# Side-chain swaps in a nanobody against lysozyme

Target, lysozyme: MAKELILDVSHHQDPNNFNWAKLKDEIDLILIRVQYGSNTIDRQYKKFVELAEKHKIPFGHYAYGVFVSSKDAVVEANNFLKRGDSEATVWILDVESDTIESCKNSPLGEASQAFIDTLSKAGKKTGFYYEHLILENMV

Starting nanobody, numbered sequentially rather than by an antibody scheme: DVQLQESGGGLVQAGGSLRLSCAASGSISDFELMGWWRQAPGKEREFVARITSQGFTELADSVKGRFTISIDSAENTLALQMNRLKPEDTAVYYCFAYDEGKYWGQGTQVTVSS

The predicted pose of the binder on its target:
Amino acid sequence: MAKELILDVSHHQDPNNFNWAKLKDEIDLILIRVQYGSNTIDRQYKKFVELAEKHKIPFGHYAYGVFVSSKDAVVEANNFLKRGDSEATVWILDVESDTIESCKNSPLGEASQAFIDTLSKAGKKTGFYYEHLILENMV
Amino acid sequence: DVQLQESGGGLVQAGGSLRLSCAASGSISDFELMGWWRQAPGKEREFVARITSQGFTELADSVKGRFTISIDSAENTLALQMNRLKPEDTAVYYCFAYDEGKYWGQGTQVTVSS
Repeated sequence: MAKELILDVSHHQDPNNFNWAKLKDEIDLILIRVQYGSNTIDRQYKKFVELAEKHKIPFGHYAYGVFVSSKDAVVEANNFLKRGDSEATVWILDVESDTIESCKNSPLGEASQAFIDTLSKAGKKTGFYYEHLILENMV
Repeated sequence: DVQLQESGGGLVQAGGSLRLSCAASGSISDFELMGWWRQAPGKEREFVARITSQGFTELADSVKGRFTISIDSAENTLALQMNRLKPEDTAVYYCFAYDEGKYWGQGTQVTVSS
């Protein structure tokens, strides 16, 4: 089965250092980080969107979760909806080590689902990434 | 480059109150999470309280109803109000913060005498 080639980007990459014409031929989607938590807006995401649109590369968005509860997750999801570009084809919750740590005293699965449900209710195609780490003692 | 400095620790009798403060070298509004952990002699560091940039708080079960965590944006500080202190609250209290990096203060001693 053919796999889609997806490139994840954030402020850790300089959008001006990419060969955008070559990238268009090599990837199926660029996932552009909008935020880390609720207060930290990725400083490069609008430039990535601008260049993806200029070169007609499909793009989506992701948000790195830093929520402590389901209520906090809903706030972060609403921030994500306000900030992201309406042309993004998919909206992803990124669950990684800081998400696991921030949500360690609340059910992570329920909080993550609350985030996803908020996006789905807003009509977005959604999903999430998570670390490949074993989470045996992290609830 | 981010520095956290605790203050307000000291010696207090059981039933008393203390207010801890944590000053940050950068803007406190830049952090996603801030909070307090503590470590008693011979024990592992344990969670006490944390607060998100949006004002959501969590407290350890052992301090619920006695401790309150808050952010003072005007003074650029994190605070922990500790009431009805017990000898078991004796520990070094550490401030922590997240902003993609993780930062810890040096600690301030709280001693509750019986």

All structures here are computed, and each change in binding reflects how a structure prediction model rates the variant's interface, not a measurement.

## 1. Y98L

Y98L, in the binder's CDR3, is predicted to strengthen binding. The tyrosine rests against target E101, while leucine touches both E101 and S102. Binder F96 and K102 also settle against E101, though binder L33 and Q54 lose contact with target V68 and V75, respectively. A compact, branched side chain may fit this helix better than a ring. This candidate becomes the parent.

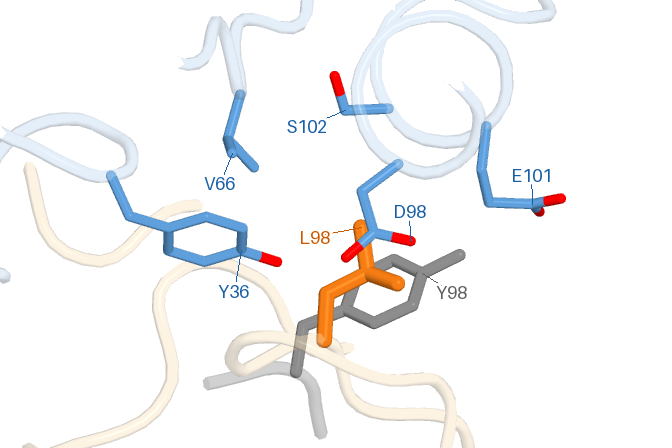
Y98L near target Y36, V66, D98, E101 and S102, with the old side chain gray, the new one orange and target residues blue. Dashes in these pictures mark polar contacts in a single prediction; the text goes by what most predictions agree on, which may be fewer bonds.

## 2. F56Y and L98A

Combining F56Y in CDR2 with L98A gives a candidate inferior to the parent by the score. Tyrosine covers the same target residues as phenylalanine: K71, D72 and V75. Alanine makes no lasting contact where leucine reached target E101 and S102, and binder F96 leaves E101. Lost packing is a plausible cause, but the swaps cannot be separated, and neither is kept.

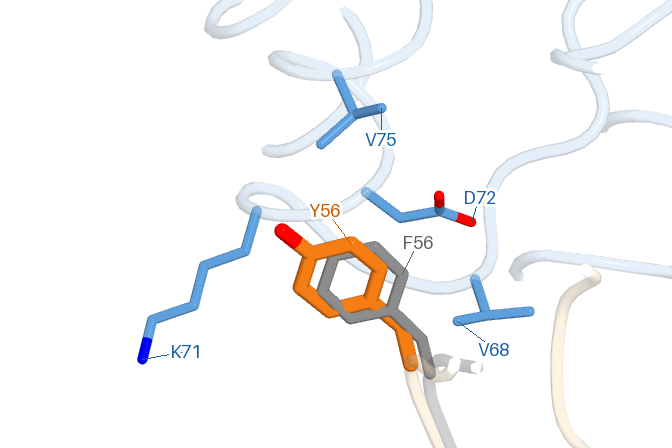
F56Y beside target V68, K71, D72 and V75.

## 3. E58D and G101P

With E58D in CDR2 and G101P in CDR3, predicted binding is essentially unchanged. The shorter aspartate stays against target N105 and adds a hydrogen bond to it. Proline, which has no backbone NH, loses glycine's hydrogen bond to target D98, and framework W37 leaves target K104. The gain and losses may offset each other. The parent stays.

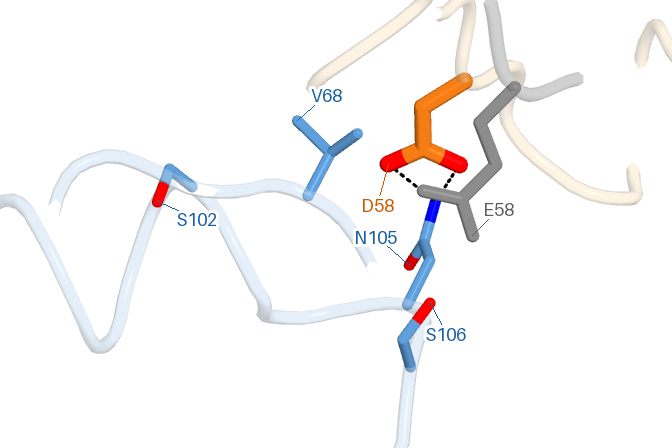
E58D with target V68, S102, N105 and S106.

## 4. G101Y

G101Y alone leaves the candidate about as likely to bind, by the model. Glycine's backbone hydrogen bond to target D98 disappears, and the ring only grazes target H12. Since this swap and the proline variant both shed that bond at no clear cost, it appears dispensable. Glycine is retained.

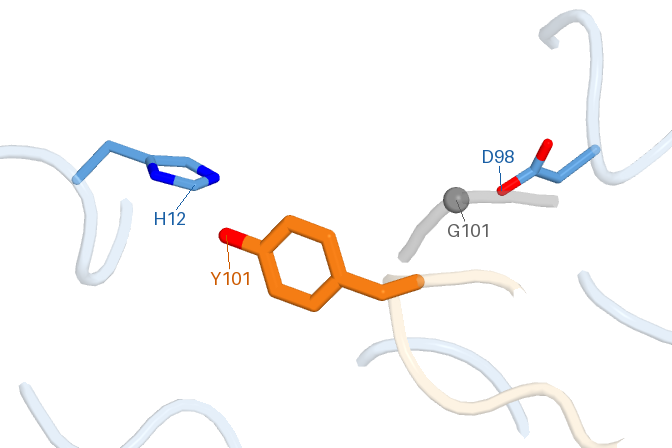
G101Y near target H12 and D98.

## 5. R50L

The CDR2 swap R50L is predicted to impair binding. Arginine lies against target V68 and hydrogen-bonds to the backbone of E101 and S102. Leucine merely brushes V68 and S102. Backbone carbonyls near a helix end are good partners for arginine's donors, which leucine lacks, and this probably explains the setback. The swap is dropped.

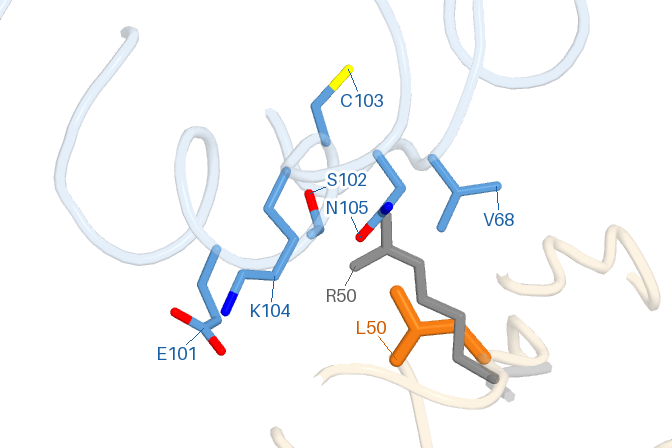
R50L facing target V68 and E101 through N105.

## 6. R50W

By the model, R50W is far less likely to bind than the parent. The candidate cannot be placed on the target with confidence, so its contacts cannot be read. A rigid indole may be unable to reach the target backbone as the slender arginine does. The parent keeps R50.

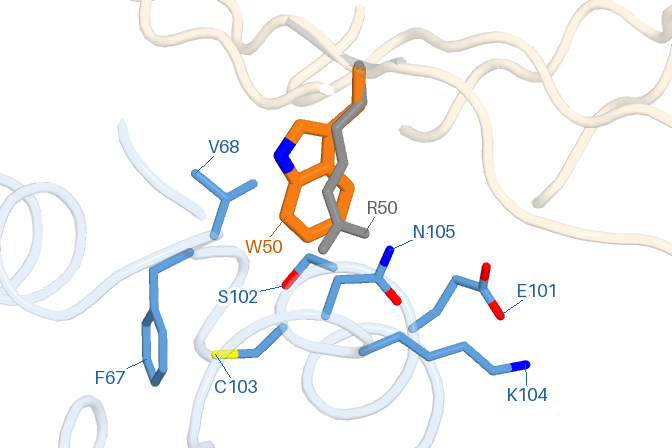
R50W, laid onto the parent's pose, with target F67, V68 and E101 through N105.

## 7. K102H

Swapping K102H in CDR3 makes no clear difference to the score. Lysine hydrogen-bonds to target S97 and leans on E101, whereas histidine hydrogen-bonds to target D98. One polar contact seems to stand in for another on this acidic surface. Lysine remains in the parent.

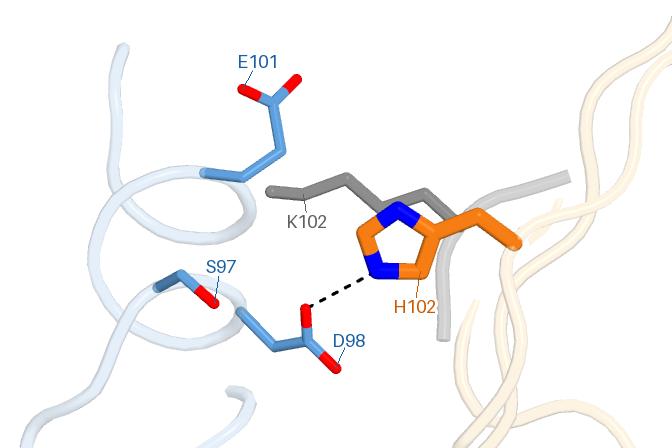
K102H beside target S97, D98 and E101.

## 8. E32N and S53G

E32N in CDR1, together with S53G in CDR2, is predicted to improve binding. Glutamate hydrogen-bonds to the backbone of target S38, N39 and T40, and in the starting model it lies near the like-charged target E76. Asparagine bonds to the backbone of Y36, S38 and N39 and keeps the side-chain bond to T40.

Glycine gives up most of serine's contact with target N39, while the backbone of binder F31 gains a hydrogen bond to that residue. A neutral amide that both donates and accepts may suit this loop better, though neither swap is isolated. Both pass into the new parent.

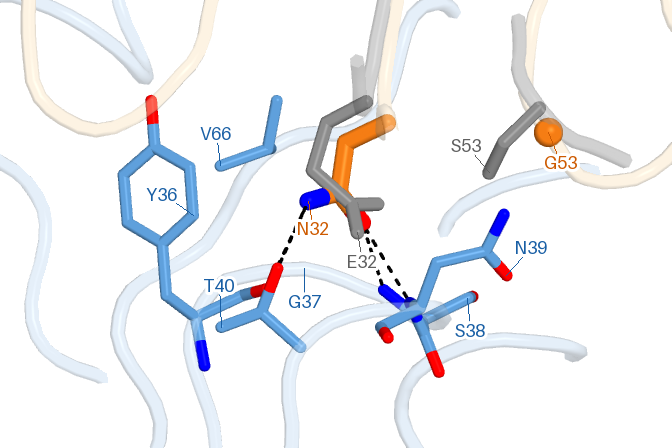
E32N and S53G along target Y36 through T40, with V66.

## 9. T52S

The CDR2 candidate T52S is superior by the score. Serine keeps threonine's contact with target V68 and adds a hydrogen bond to target D72. Binder R50 also gains contact with target C103 and hydrogen bonds to S106 and the K104 backbone. Removing the methyl group may free the hydroxyl to turn and let CDR2 seat more closely. This is now the parent.

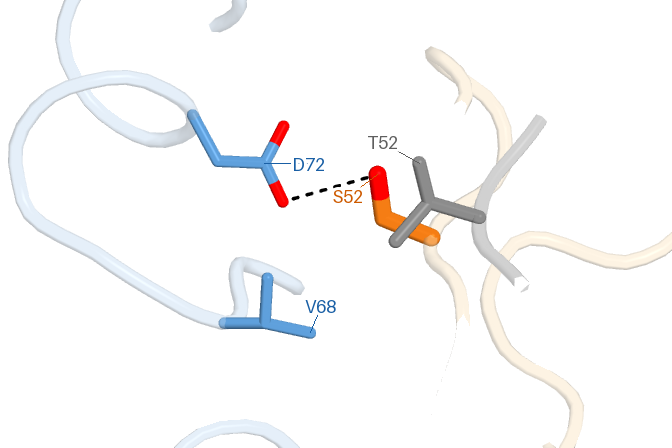
T52S with target V68 and D72.

## 10. F56K and T57S

Pairing F56K with T57S, both in CDR2, is predicted to weaken binding sharply. The phenyl ring spans target K71, D72 and V75, but lysine touches only D72. Serine loses threonine's faint contact with target V68, and binder R50 loses its bonds to target K104 and S106. The missing ring is the likelier cause, although the pair leaves this open. Both are discarded.

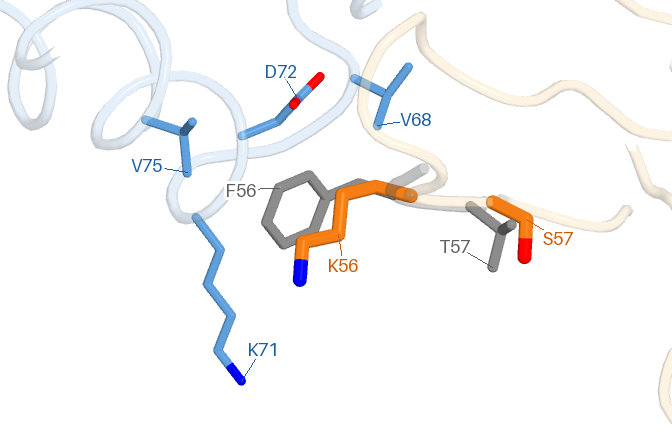
F56K and T57S against target V68, K71, D72 and V75.

## 11. L98R and E100M

The candidate carrying L98R and E100M in CDR3 is far inferior by the score. In this parent, leucine contacts target D98, E101 and S102. Arginine forms a salt bridge with D98 but abandons the other two. Methionine lies against target H11 and Y36, without glutamate's salt bridge to target R33 or its backbone bond to Y36. The new charge pair apparently cannot offset these combined losses, and the parent stands.

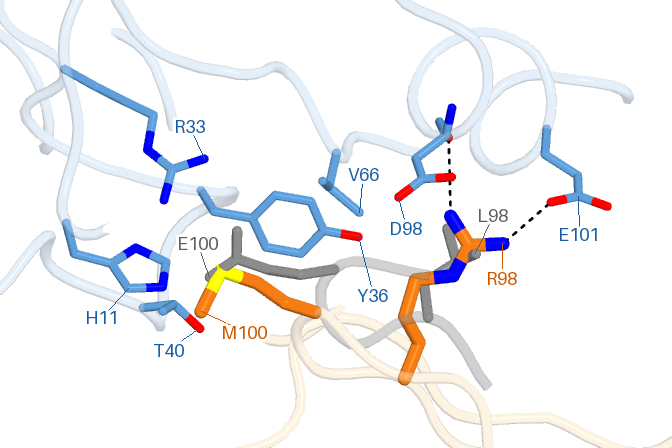
L98R and E100M among target H11, R33, Y36, T40, V66, D98 and E101.

## 12. G53P and L98F

G53P with L98F is much less likely to bind, by the model. Proline presses on target N39, which glycine hardly touches, yet binder S52 loses its bond to target D72. Phenylalanine retains target D98 and E101 but misses S102, as tyrosine did at this position. A stiffened CDR2, an ill-fitting ring or both could be responsible. Neither swap is carried forward.

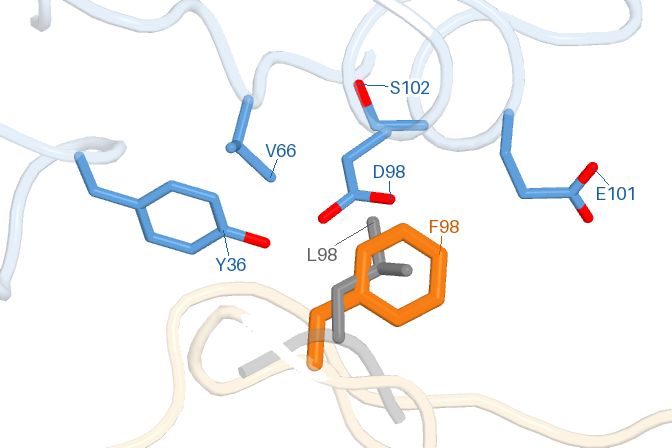
L98F near target Y36, V66, D98, E101 and S102.

## 13. F96V

F96V, at the base of CDR3, is predicted to weaken binding. Phenylalanine reaches target E101, while the shorter valine has no stable partner on the target. Binder K102 gains a salt bridge to E101, but binder R50 loses its contacts with target C103, K104 and S106. The ring may therefore help support the surrounding interface. F96 stays.

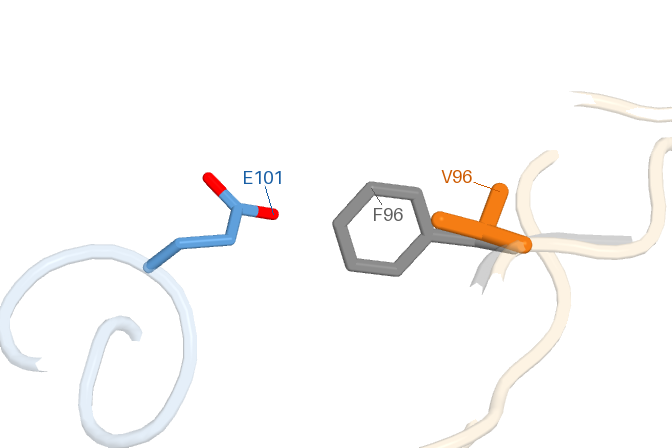
F96V beside target E101.

## 14. N32E and L98K

Introducing N32E and L98K is predicted to impair binding severely. The restored glutamate loses asparagine's bond to the target Y36 backbone and its contact with V66, and again puts negative charge near target E76. Lysine forms a salt bridge with target D98 and a hydrogen bond to Y36 but, like arginine, leaves E101 and S102. Either swap could contribute, and both are set aside.

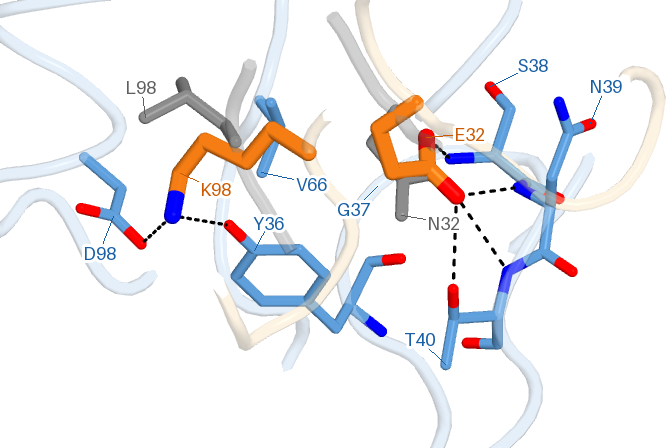
N32E and L98K with target Y36 through T40, V66 and D98.

## 15. L33F and F56Y

Against the parent, L33F in CDR1 plus F56Y is inferior by the score. Phenylalanine adds target V68 to leucine's contact with S102, and tyrosine again covers target K71, D72 and V75. These contacts do not explain the decline, although binder R50 loses its bond to the target K104 backbone and binder E58 leaves V68. The parent is unchanged.

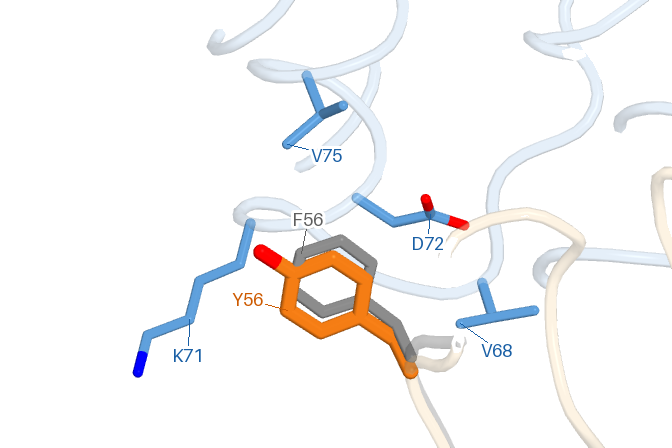
F56Y against target V68, K71, D72 and V75.

## 16. N32S and E100N

Together, N32S and E100N make binding less likely, by the model. Serine still bonds to target T40 and the Y36 backbone but no longer reaches G37, S38 or N39. At binder position 100, asparagine replaces the salt bridge to target R33 with a neutral hydrogen bond and loses the backbone bond to Y36. Both sites seem less firmly anchored, so the cause may be shared. Neither swap is kept.

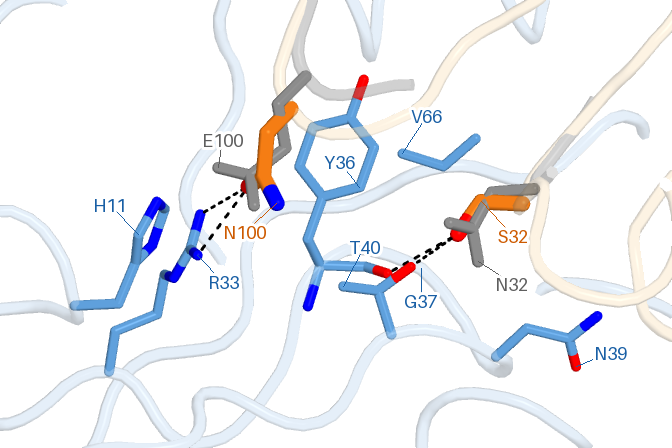
N32S and E100N near target H11, R33, Y36, G37, N39, T40 and V66.

## Final design and what the predictions favor

The best design is candidate 9, carrying E32N, T52S, S53G and Y98L. Its interface is modelled with confidence and is far superior to the starting one by the score.

Final sequence: DVQLQESGGGLVQAGGSLRLSCAASGSISDFNLMGWWRQAPGKEREFVARISGQGFTELADSVKGRFTISIDSAENTLALQMNRLKPEDTAVYYCFALDEGKYWGQGTQVTVSS

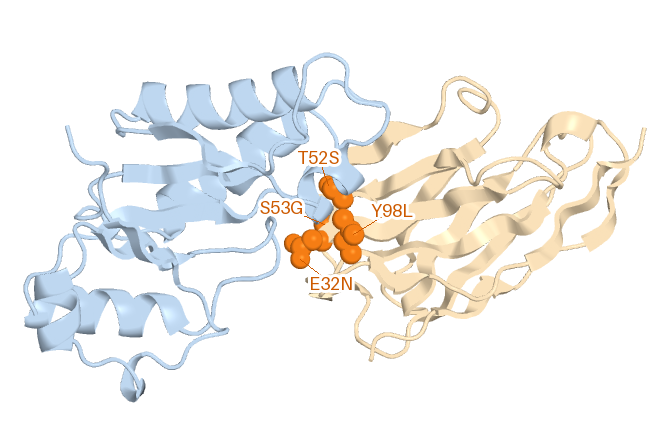
The final complex, with the target pale blue, the binder pale orange and the side chains that differ from the start as orange spheres.

The clearest preferences come from single swaps. Binder position 50 favors arginine, whose long donor side chain reaches the target backbone around S102 and K104. Position 52 favors a small hydroxyl facing target D72. Against the helix bearing target E101, the predictions prefer leucine at 98 and phenylalanine at 96.

Paired swaps give more tentative support to a neutral amide at binder position 32, with glycine at 53, along the target's Y36–T40 loop. They likewise favor phenylalanine at 56 over target K71, D72 and V75, and glutamate at 100 opposite target R33. Binder positions 58, 101 and 102 appear tolerant of the changes tried.

The predictions argue against leucine or tryptophan at binder position 50, tyrosine at 98 and valine at 96. Less certainly, they disfavor proline at 53, an acid at 32, and trading the packing at 56 or 98 for a positive charge, even when that creates a salt bridge.